Engineer: The most distinctive feature of this site is the target's last residue, a phenylalanine at the very end of the chain. The target is a DUF6647 domain-containing protein from Tropicimonas, and the binder is a 72-residue minibinder. These are the starting sequences.

Target: MRWMLLAGLSASWPNCATADNCLFLSQSTHTVQVAEATDLWTWVTDKMEIDVEGKPPWICAVPEEILVSLRYGSDVSVPPAVGIEALYDSASRHVLVSDTWKGLDPASLSVLVHEFVHHAHAVTGRRFACAEHGEKEAYAVQAVWLKQWNLDLQTAIGIDDFTLLVLTTCSYYWF
Starting binder: QSPFSVIPKNEASRVYALAEKVAGRAKEISGGGSVEEEIEIMEKKLNKPKQEGSNPELVEKVIQLTKKLLRQ

Computed backbone of the complex, before any changes:
Amino acid sequence: MRWMLLAGLSASWPNCATADNCLFLSQSTHTVQVAEATDLWTWVTDKMEIDVEGKPPWICAVPEEILVSLRYGSDVSVPPAVGIEALYDSASRHVLVSDTWKGLDPASLSVLVHEFVHHAHAVTGRRFACAEHGEKEAYAVQAVWLKQWNLDLQTAIGIDDFTLLVLTTCSYYWF
Amino acid sequence: QSPFSVIPKNEASRVYALAEKVAGRAKEISGGGSVEEEIEIMEKKLNKPKQEGSNPELVEKVIQLTKKLLRQ
């Protein structure tokens, strides 16, 4: 909390109070404190039956246009209606959320559940035949979380069976 | 770098994500063929009759956007 402000060395203090681990993307990116994060991380690792050290990843609020650029490339003209709610950056091991994301209900918190599964994959060194195959467990664990509130992927985030198939299956299998 | 764990924000974003993947795959199968050949490949795969659980309105949106992406 504020103990870093009290130690008197700015290098010690900036790591917690003034240095923002999320600035690696841009000056408009900042760390988000989510009260549920530690409990969500524990829940995810328990569901995945893995034993990892218990800190959740950093969560960064990121301008939506930066998230779109990270996913599709800065040189692609993406329609203005297209947006990204969240992604996991494996290089930094940070969860990136849209700066409009609020985390105020179970549906929005399920976004963190999804990305925390990717963090679990990263810290345990999991590898997949394709990116879509890595999404399969993330959506499955997210669906288990949502079921606790009588929600599913469609009602919470609009993911229907066709969308789920495409997003979770290597294209050479279904196309 | 992982090509990610992306949660699309809305229906337009889901349709775009799907169309980008379908267009990319059609280009791979075509192996440098014409846009018309890429479109034919995509349509043959996506216009199959569905017996259960399908979302034909979403599939049609994906088909139309995929055509636009291939024609760019």
């Amino acid at each position: 909390m504020r103990w870093m402000l009290l130690a008197g060395l700015s290098a010690s203090w900036p790591n917690c109070a003034t240095a923002d681990n999320c600035l690696f993307l841009s000056q408009s990116t900042h760390t988000v404190q989510v009260a549920e994060a530690t409990d969500l991380w524990t829940w995810v690792t328990d569901k995945m039956e893995i034993d990892v050290e218990g800190k959740p990843p950093w969560i960064c609020a990121v301008p939506e246009e930066i998230l779109v650029s990270l996913r599709y490339g800065s040189d692609v003209s993406v329609p203005p209606a297209v947006g990204i709610e969240a992604l996991y950056d494996s290089a930094s091991r940070h969860v990136l959320v849209s700066d409009t994301w609020k985390g105020l209900d179970p549906a929005s918190l399920s976004v963190l559940v999804h990305e925390f599964v990717h963090h679990a994959h990263a810290v345990t060194g999991r590898r997949f035949a394709c990116a879509e195959h890595g999404e399969k467990e993330a959506y499955a664990v997210q669906a288990v979380w949502l079921k606790q509130w009588n929600l599913d992927l469609q009602t919470a985030i609009g993911i229907d069976d066709f969308t789920l198939l495409v997003l979770t299956t290597c294209s050479y299998y279904w196309f | 770098q992982s090509p990610f764990s992306v949660i699309p924000k809305n229906e337009a974003s889901r349709v775009y994500a799907l169309a980008e993947k379908v267009a990319g795959r059609a280009k791979e199968i075509s192996g440098g063929g014409s846009v018309e050949e890429e479109i034919e490949i995509m349509e043959k795969k996506l216009n199959k009759p569905k017996q259960e659980g399908s979302n034909p309105e979403l599939v049609e949106k994906v088909i139309q956007l995929t055509k636009k992406l291939l024609r760019q």

Engineer: What surrounds that phenylalanine, Phe175, in the starting complex?

Analyst: Binder helix 1 lays Val22, Arg25, Ala26 and Ile29 against it, and helix 2 adds Ile41 and Lys45. Elsewhere, binder strand 1 pairs with the target strand around Glu85 to Tyr88, and binder Leu18 sits among target Phe162, Thr163, Val166 and Leu167. Everything here, poses and binding outcomes alike, comes from a structure prediction model and its scoring of the interface, not from the bench. Whether any of these designs really binds is unknown.

Engineer: Start beside Phe175, then. What does Ala26 to Val do in helix 1?

Analyst: Predicted affinity is essentially unchanged, so the parent sequence stays as it is. Ala26 already rests on target Phe175, and Val26 does the same with slightly more bulk. Binder Leu46 also picks up contact with Phe175. Probably the small alanine already fills its role here.

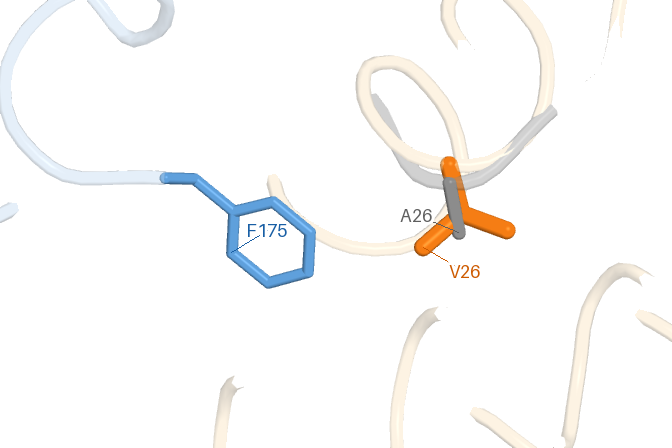
Close-up of Ala26 to Val beside target Phe175, with the old side chain gray, the new one orange and the target blue. Each close-up shows one of several predicted models, with close polar atoms joined by dashes; the description keeps to bonds found in a majority of the models.

Engineer: Next is strand 1, at the edge of the sheet pairing. What about Pro8 to Tyr?

Analyst: This variant is a better predicted binder, and Tyr8 joins the parent sequence. Pro8 makes only glancing contact with target Gly83, Glu85 and Tyr139. Tyr8 hydrogen-bonds to target Arg71 and lies against Ile84 and Leu167. The likely reason is that tyrosine offers both an aromatic ring and a polar group, where proline offers neither.

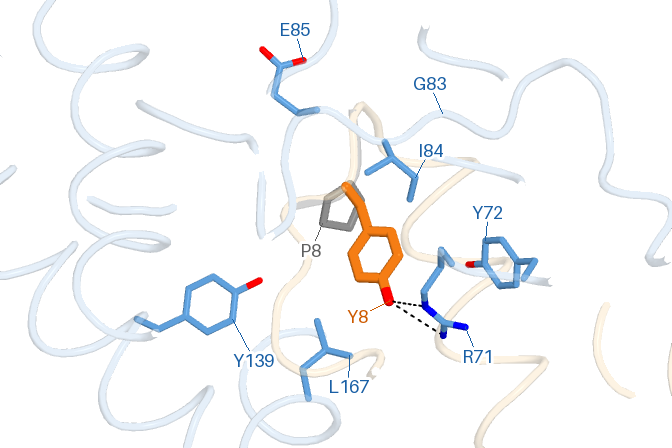
Close-up of Pro8 to Tyr, with target Arg71, Ile84 and Leu167 among the residues drawn.

Engineer: Back in helix 1, what happens with Arg25 to Ala?

Analyst: The score barely separates this variant from the parent sequence, which is kept. Arg25 lies along target Ser171 and Tyr172; Ala25 gives those up and touches Phe175 instead. Binder Tyr8 loses Leu167, while Leu46 gains Phe162. The long, charged side chain seems to be dispensable here.

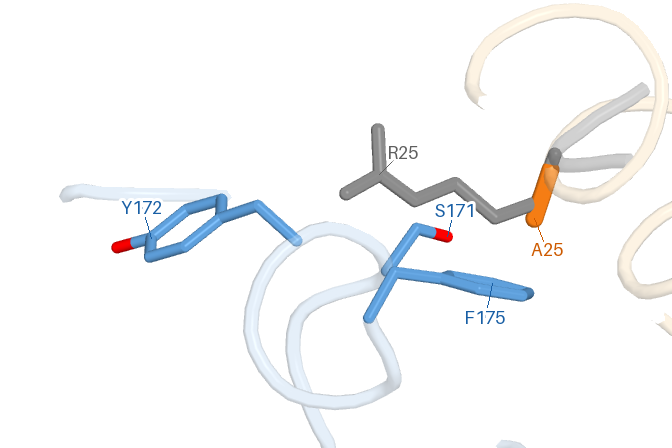
Close-up of Arg25 to Ala near target Ser171, Tyr172 and Phe175.

Engineer: And Ser13 to Tyr, near the start of helix 1?

Analyst: It is a far poorer predicted binder, and the edit is dropped. Ser13 is small, touches target Val82 and hydrogen-bonds to the backbone of Gly83. Tyr13 actually gains contacts, with Pro79, Pro80, Val82, Gly83 and Ile84. But the serine's hydrogen bond goes, as do binder Asn10's bond to the backbone of Ala81 and Tyr8's bond to Arg71. Perhaps the larger side chain disturbs its neighbors; more contact is not always better.

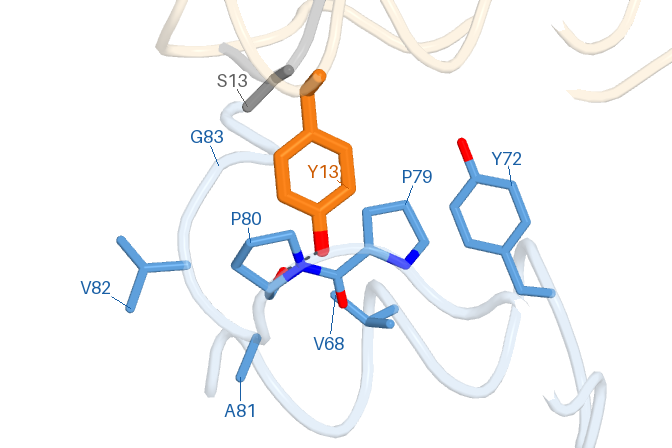
Close-up of Ser13 to Tyr, with target Pro79, Pro80, Val82 and Gly83 among the residues drawn.

Engineer: Consider the loop before strand 1. How does Ser2 to Leu fare?

Analyst: No real change in predicted affinity, and the parent sequence stands. Ser2 just grazes target Ala131, whereas Leu2 reaches Leu70 and Leu87. That looks like a sensible greasy contact, and the contacts don't explain why it brings no gain.

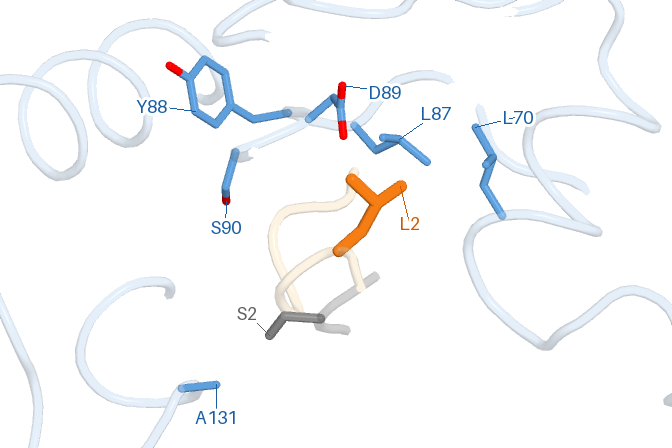
Close-up of Ser2 to Leu, with target Leu70, Leu87 and Ala131 among the residues drawn.

Engineer: What about Ala12 to Met, at the start of helix 1?

Analyst: It scores level with the parent sequence, which remains in place. Ala12 lightly touches target Ala81 and Val82; Met12 settles on Ala81. The extra length finds little new to hold, which may be why nothing shifts.

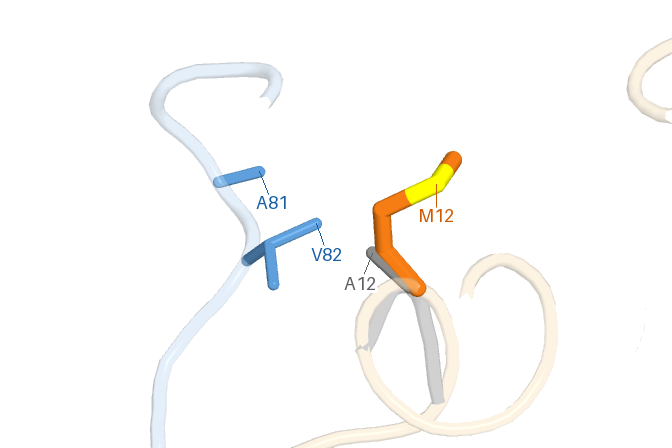
Close-up of Ala12 to Met beside target Ala81 and Val82.

Engineer: Then the same position with a charge: Ala12 to Glu?

Analyst: Again the modelled interaction is neither stronger nor weaker, and alanine stays. Glu12 rests on target Ala81, much as Met12 does. Farther off, binder Lys21 swaps its hydrogen bonds to the backbone of Val166 and Thr169 for contact with Leu167. Position 12 seems indifferent to size and charge alike.

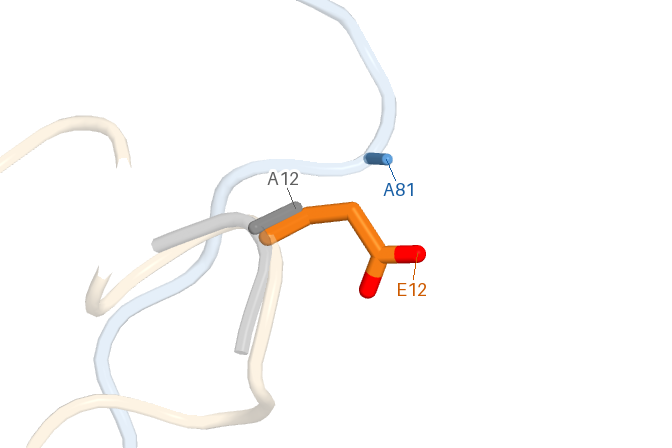
Close-up of Ala12 to Glu beside target Ala81.

Engineer: Position 25 once more, with its charge reversed: Arg25 to Glu?

Analyst: Predicted affinity holds steady, and the edit is not adopted. Glu25 keeps target Ser171 but loses Tyr172, and it sits near Glu132, a like charge. That could be a mild penalty, yet the score shows none. As with Ala25, this spot appears tolerant.

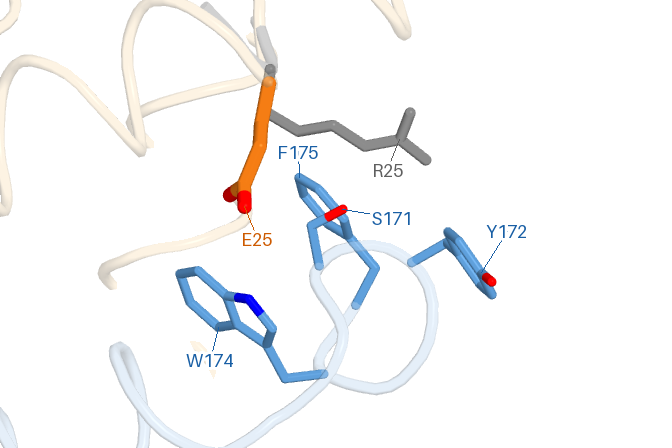
Close-up of Arg25 to Glu, with target Ser171, Tyr172, Trp174 and Phe175 drawn.

Engineer: What does Lys21 to Leu do, in the middle of helix 1?

Analyst: It is on a par with the parent sequence, which does not change. That is surprising, because Lys21 has a salt bridge with target Glu132 and hydrogen bonds to the backbone of Val166 and Thr169. Leu21 loses them all and only brushes Val166 and Leu167. The contacts don't account for the even result, but those polar links look less valuable than they appear.

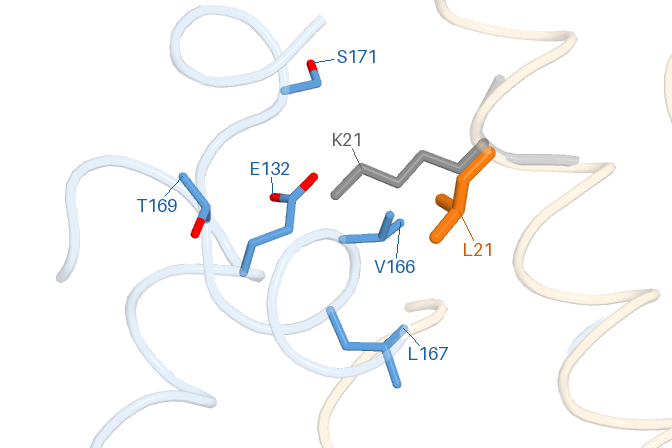
Close-up of Lys21 to Leu, with target Glu132, Val166 and Thr169 among the residues drawn.

Engineer: Now two edits together: Tyr8 to Thr in strand 1 and Lys45 to Val in helix 2.

Analyst: The pair is inferior by the score, so neither edit is kept. Tyr8 gives up its hydrogen bond to target Arg71 and its contact with Ile84 and Leu167; Thr8 only grazes Ile157. Val45 keeps Phe175 but loses Trp174. Thr8 is probably too small to replace the tyrosine, though this variant cannot show which edit does the harm.

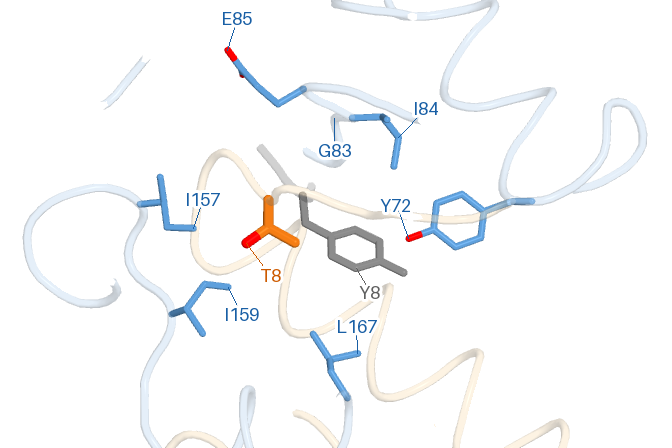
Close-up of Tyr8 to Thr, with target Ile84, Ile157 and Leu167 among the residues drawn.

Engineer: Another pair: Leu46 to Arg in helix 2 with Leu58 to Ile in helix 3?

Analyst: The modelled interaction gets much weaker, and the parent sequence is retained. Leu46 rests on target Trp174, while Arg46 has no steady partner. Ile58 trades Phe162 for Leu165 and Trp174, and binder Leu18 also loses Phe162. A charged group may suit this nonpolar patch badly, but the two edits are not separated.

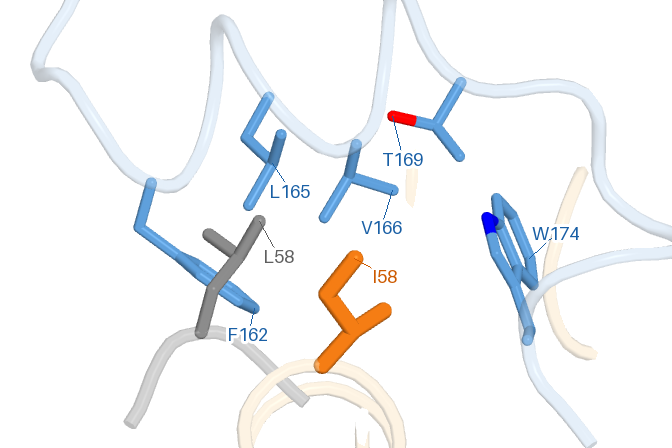
Close-up of Leu58 to Ile, with target Phe162, Leu165 and Trp174 among the residues drawn and the old binder laid onto the new pose.

Engineer: What about position 46 alone, with a milder edit, Leu46 to Val?

Analyst: Predicted affinity is lower, and leucine stays. Val46, one carbon shorter, loses target Trp174. Lys21's hydrogen bonds to the backbone of Val166 and Thr169 vanish too, but Lys21 to Leu loses those without a penalty. The missing Trp174 contact is therefore the likelier cause.

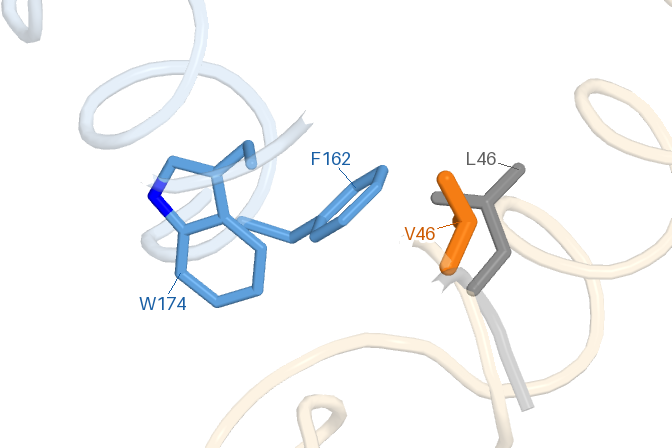
Close-up of Leu46 to Val near target Phe162 and Trp174.

Engineer: Tyr16 to Phe, combined with Arg25 to Glu, both in helix 1?

Analyst: The pair matches the parent sequence by the score, and neither edit is carried forward. Phe16 keeps every target neighbor of Tyr16: Tyr72, Val78, Pro79 and Val82. Glu25 is already neutral alone. The ring, rather than the hydroxyl, is probably what matters at position 16.

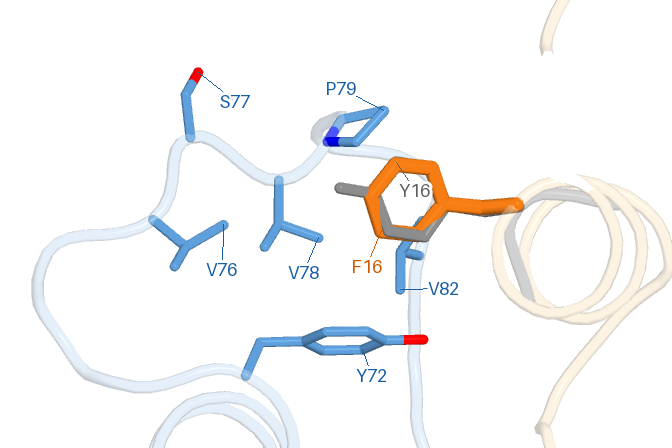
Close-up of Tyr16 to Phe, with target Tyr72, Val78, Pro79 and Val82 among the residues drawn.

Engineer: And Lys45 to Phe in helix 2?

Analyst: No shift in predicted affinity, so lysine remains. Lys45 hydrogen-bonds to the backbone of target Trp174 and lies on Trp174 and Phe175. Phe45 drops the hydrogen bond but keeps both aromatic neighbors. One interaction may simply offset the other.

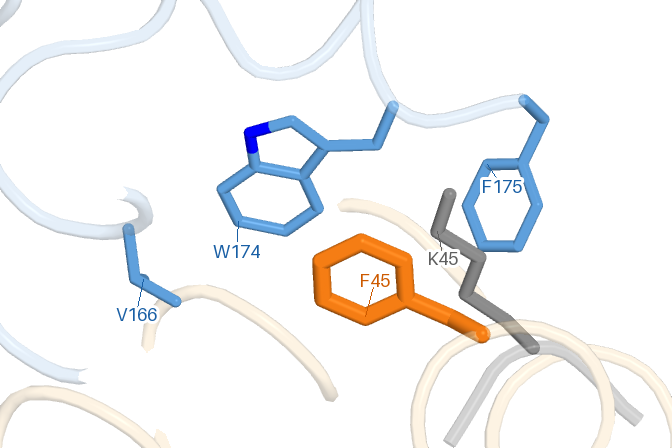
Close-up of Lys45 to Phe, with target Val166, Trp174 and Phe175 drawn.

Engineer: Two loop edits together: Phe4 to Tyr and Gly53 to Phe?

Analyst: This variant is superior by the score, and both edits enter the parent sequence. Phe4 only skims target Glu135, while Tyr4 settles on Leu70, Leu87 and Asp89. Gly53 has no steady target contact; Phe53 reaches Asp161, Phe162 and Leu165, and the backbone of binder Ser54 now hydrogen-bonds to Asp161. Added aromatic surface plausibly helps, but the gain cannot be divided between the edits.

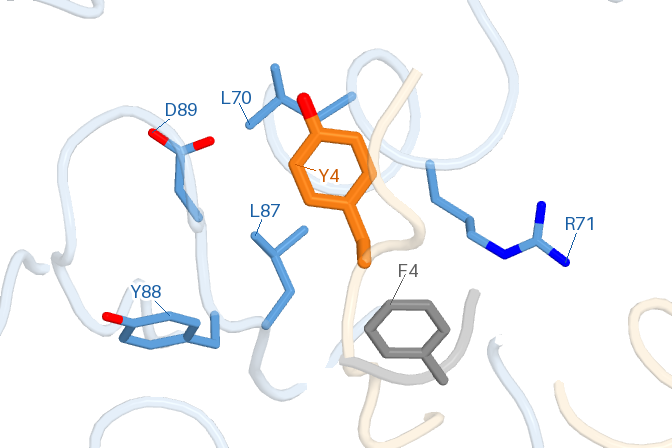
Close-up of Phe4 to Tyr, with target Leu70, Leu87 and Asp89 among the residues drawn and the old binder laid onto the new pose.

Engineer: Return to position 16. What does Tyr16 to Met do?

Analyst: It is a much poorer predicted binder, and tyrosine stays. Met16 holds target Tyr72 and Val82 but loses Pro79, and binder Leu18 loses Phe162. Since Phe16 is tolerated, the missing aromatic ring is the likely problem.

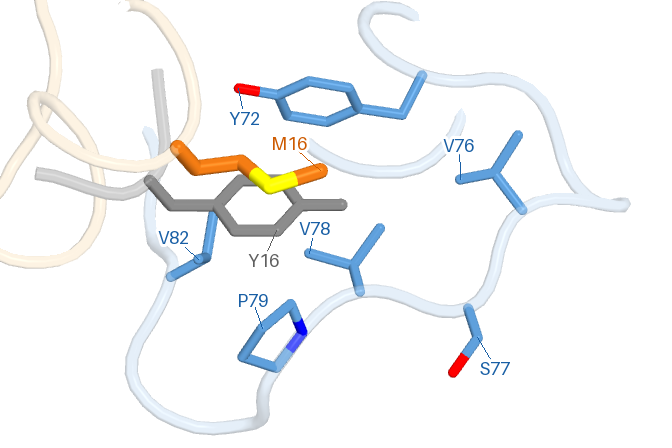
Close-up of Tyr16 to Met, with target Tyr72, Pro79 and Val82 among the residues drawn.

Engineer: Leu18 to Glu in helix 1, together with Leu58 to Ile in helix 3?

Analyst: Predicted affinity is far lower, and the parent sequence is unchanged. Leu18 nestles among target Phe162, Thr163, Val166 and Leu167, while Leu58 touches Asp160, Phe162 and Thr163 lightly. In the variant, the model can place neither new side chain reliably. A negative charge in so nonpolar a spot is a plausible culprit, though the edits are not tested apart.

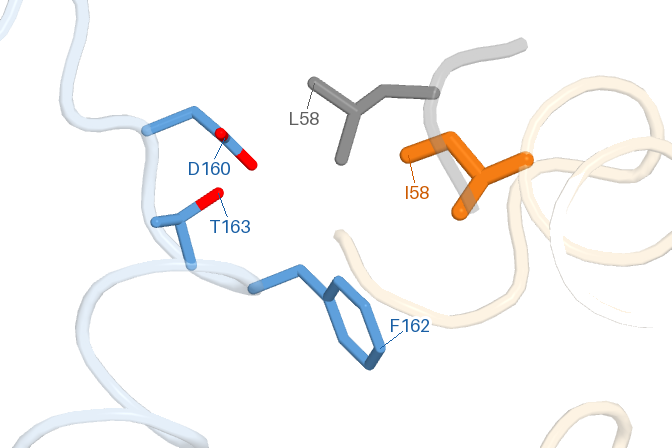
Close-up of Leu58 to Ile, with target Asp160, Phe162 and Thr163 drawn and the variant laid onto the earlier design's pose.

Engineer: And Val6 to Met with Lys9 to Tyr, at either end of the strand pairing?

Analyst: The modelled interaction weakens greatly, and both edits are rejected. Val6 leaves target Arg71 and Ile84, and Met6 lands on Tyr139. Tyr9 keeps Gly83 but loses the backbone pairing there, and the salt bridge with Glu64. Ser5 and Ile7 also lose backbone bonds to Tyr88 and Ala86. Tyrosine cannot replace lysine's charge, but which edit disrupts the strand is unresolved.

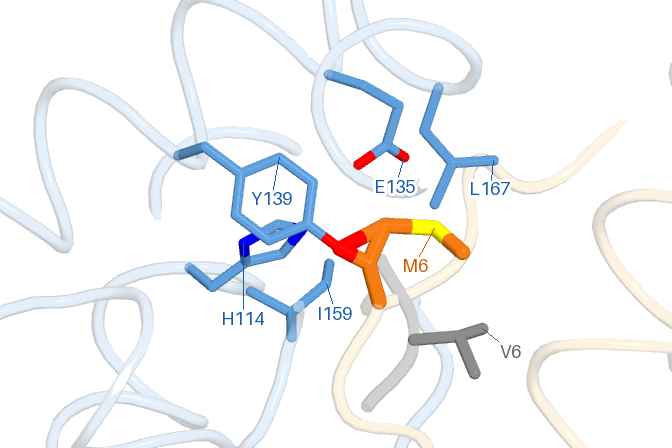
Close-up of Val6 to Met, with target Glu135, Tyr139 and Leu167 among the residues drawn and the old binder laid onto the new pose.

Engineer: Which design comes out on top overall?

Analyst: The parent sequence carrying Tyr4, Tyr8 and Phe53. It is a far better predicted binder than the starting design.

Final binder: QSPYSVIYKNEASRVYALAEKVAGRAKEISGGGSVEEEIEIMEKKLNKPKQEFSNPELVEKVIQLTKKLLRQ

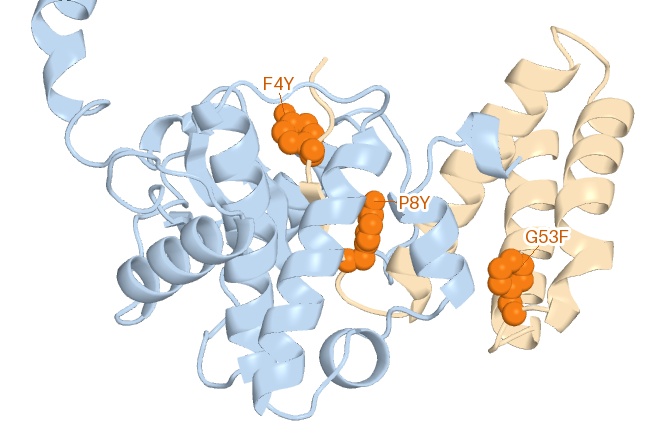
The whole final complex, target pale blue and binder pale orange, with Tyr4, Tyr8 and Phe53 as orange spheres.

Engineer: So what does this target want from a binder?

Analyst: The predictions favor an intact strand at positions 5 to 9, paired with the target's Gly83 to Tyr88 edge, with Val6 and Lys9 left alone as a pair. They favor tyrosine at 8, where a ring and a polar group meet Arg71, Ile84 and Leu167. Position 16 wants an aromatic ring, and 46 wants leucine's full length. Leu18 is best left nonpolar, though its only test is a paired one. Aromatics at 4 and 53 look useful together, with their shares unknown. Position 13 should stay small. Positions 2, 12, 21, 25 and 26 tolerate the edits tried, as does 45 with phenylalanine, so they offer little predicted gain. Above all, avoid bulk that crowds the strand's neighbors, and be wary of charge facing Phe162 and Trp174.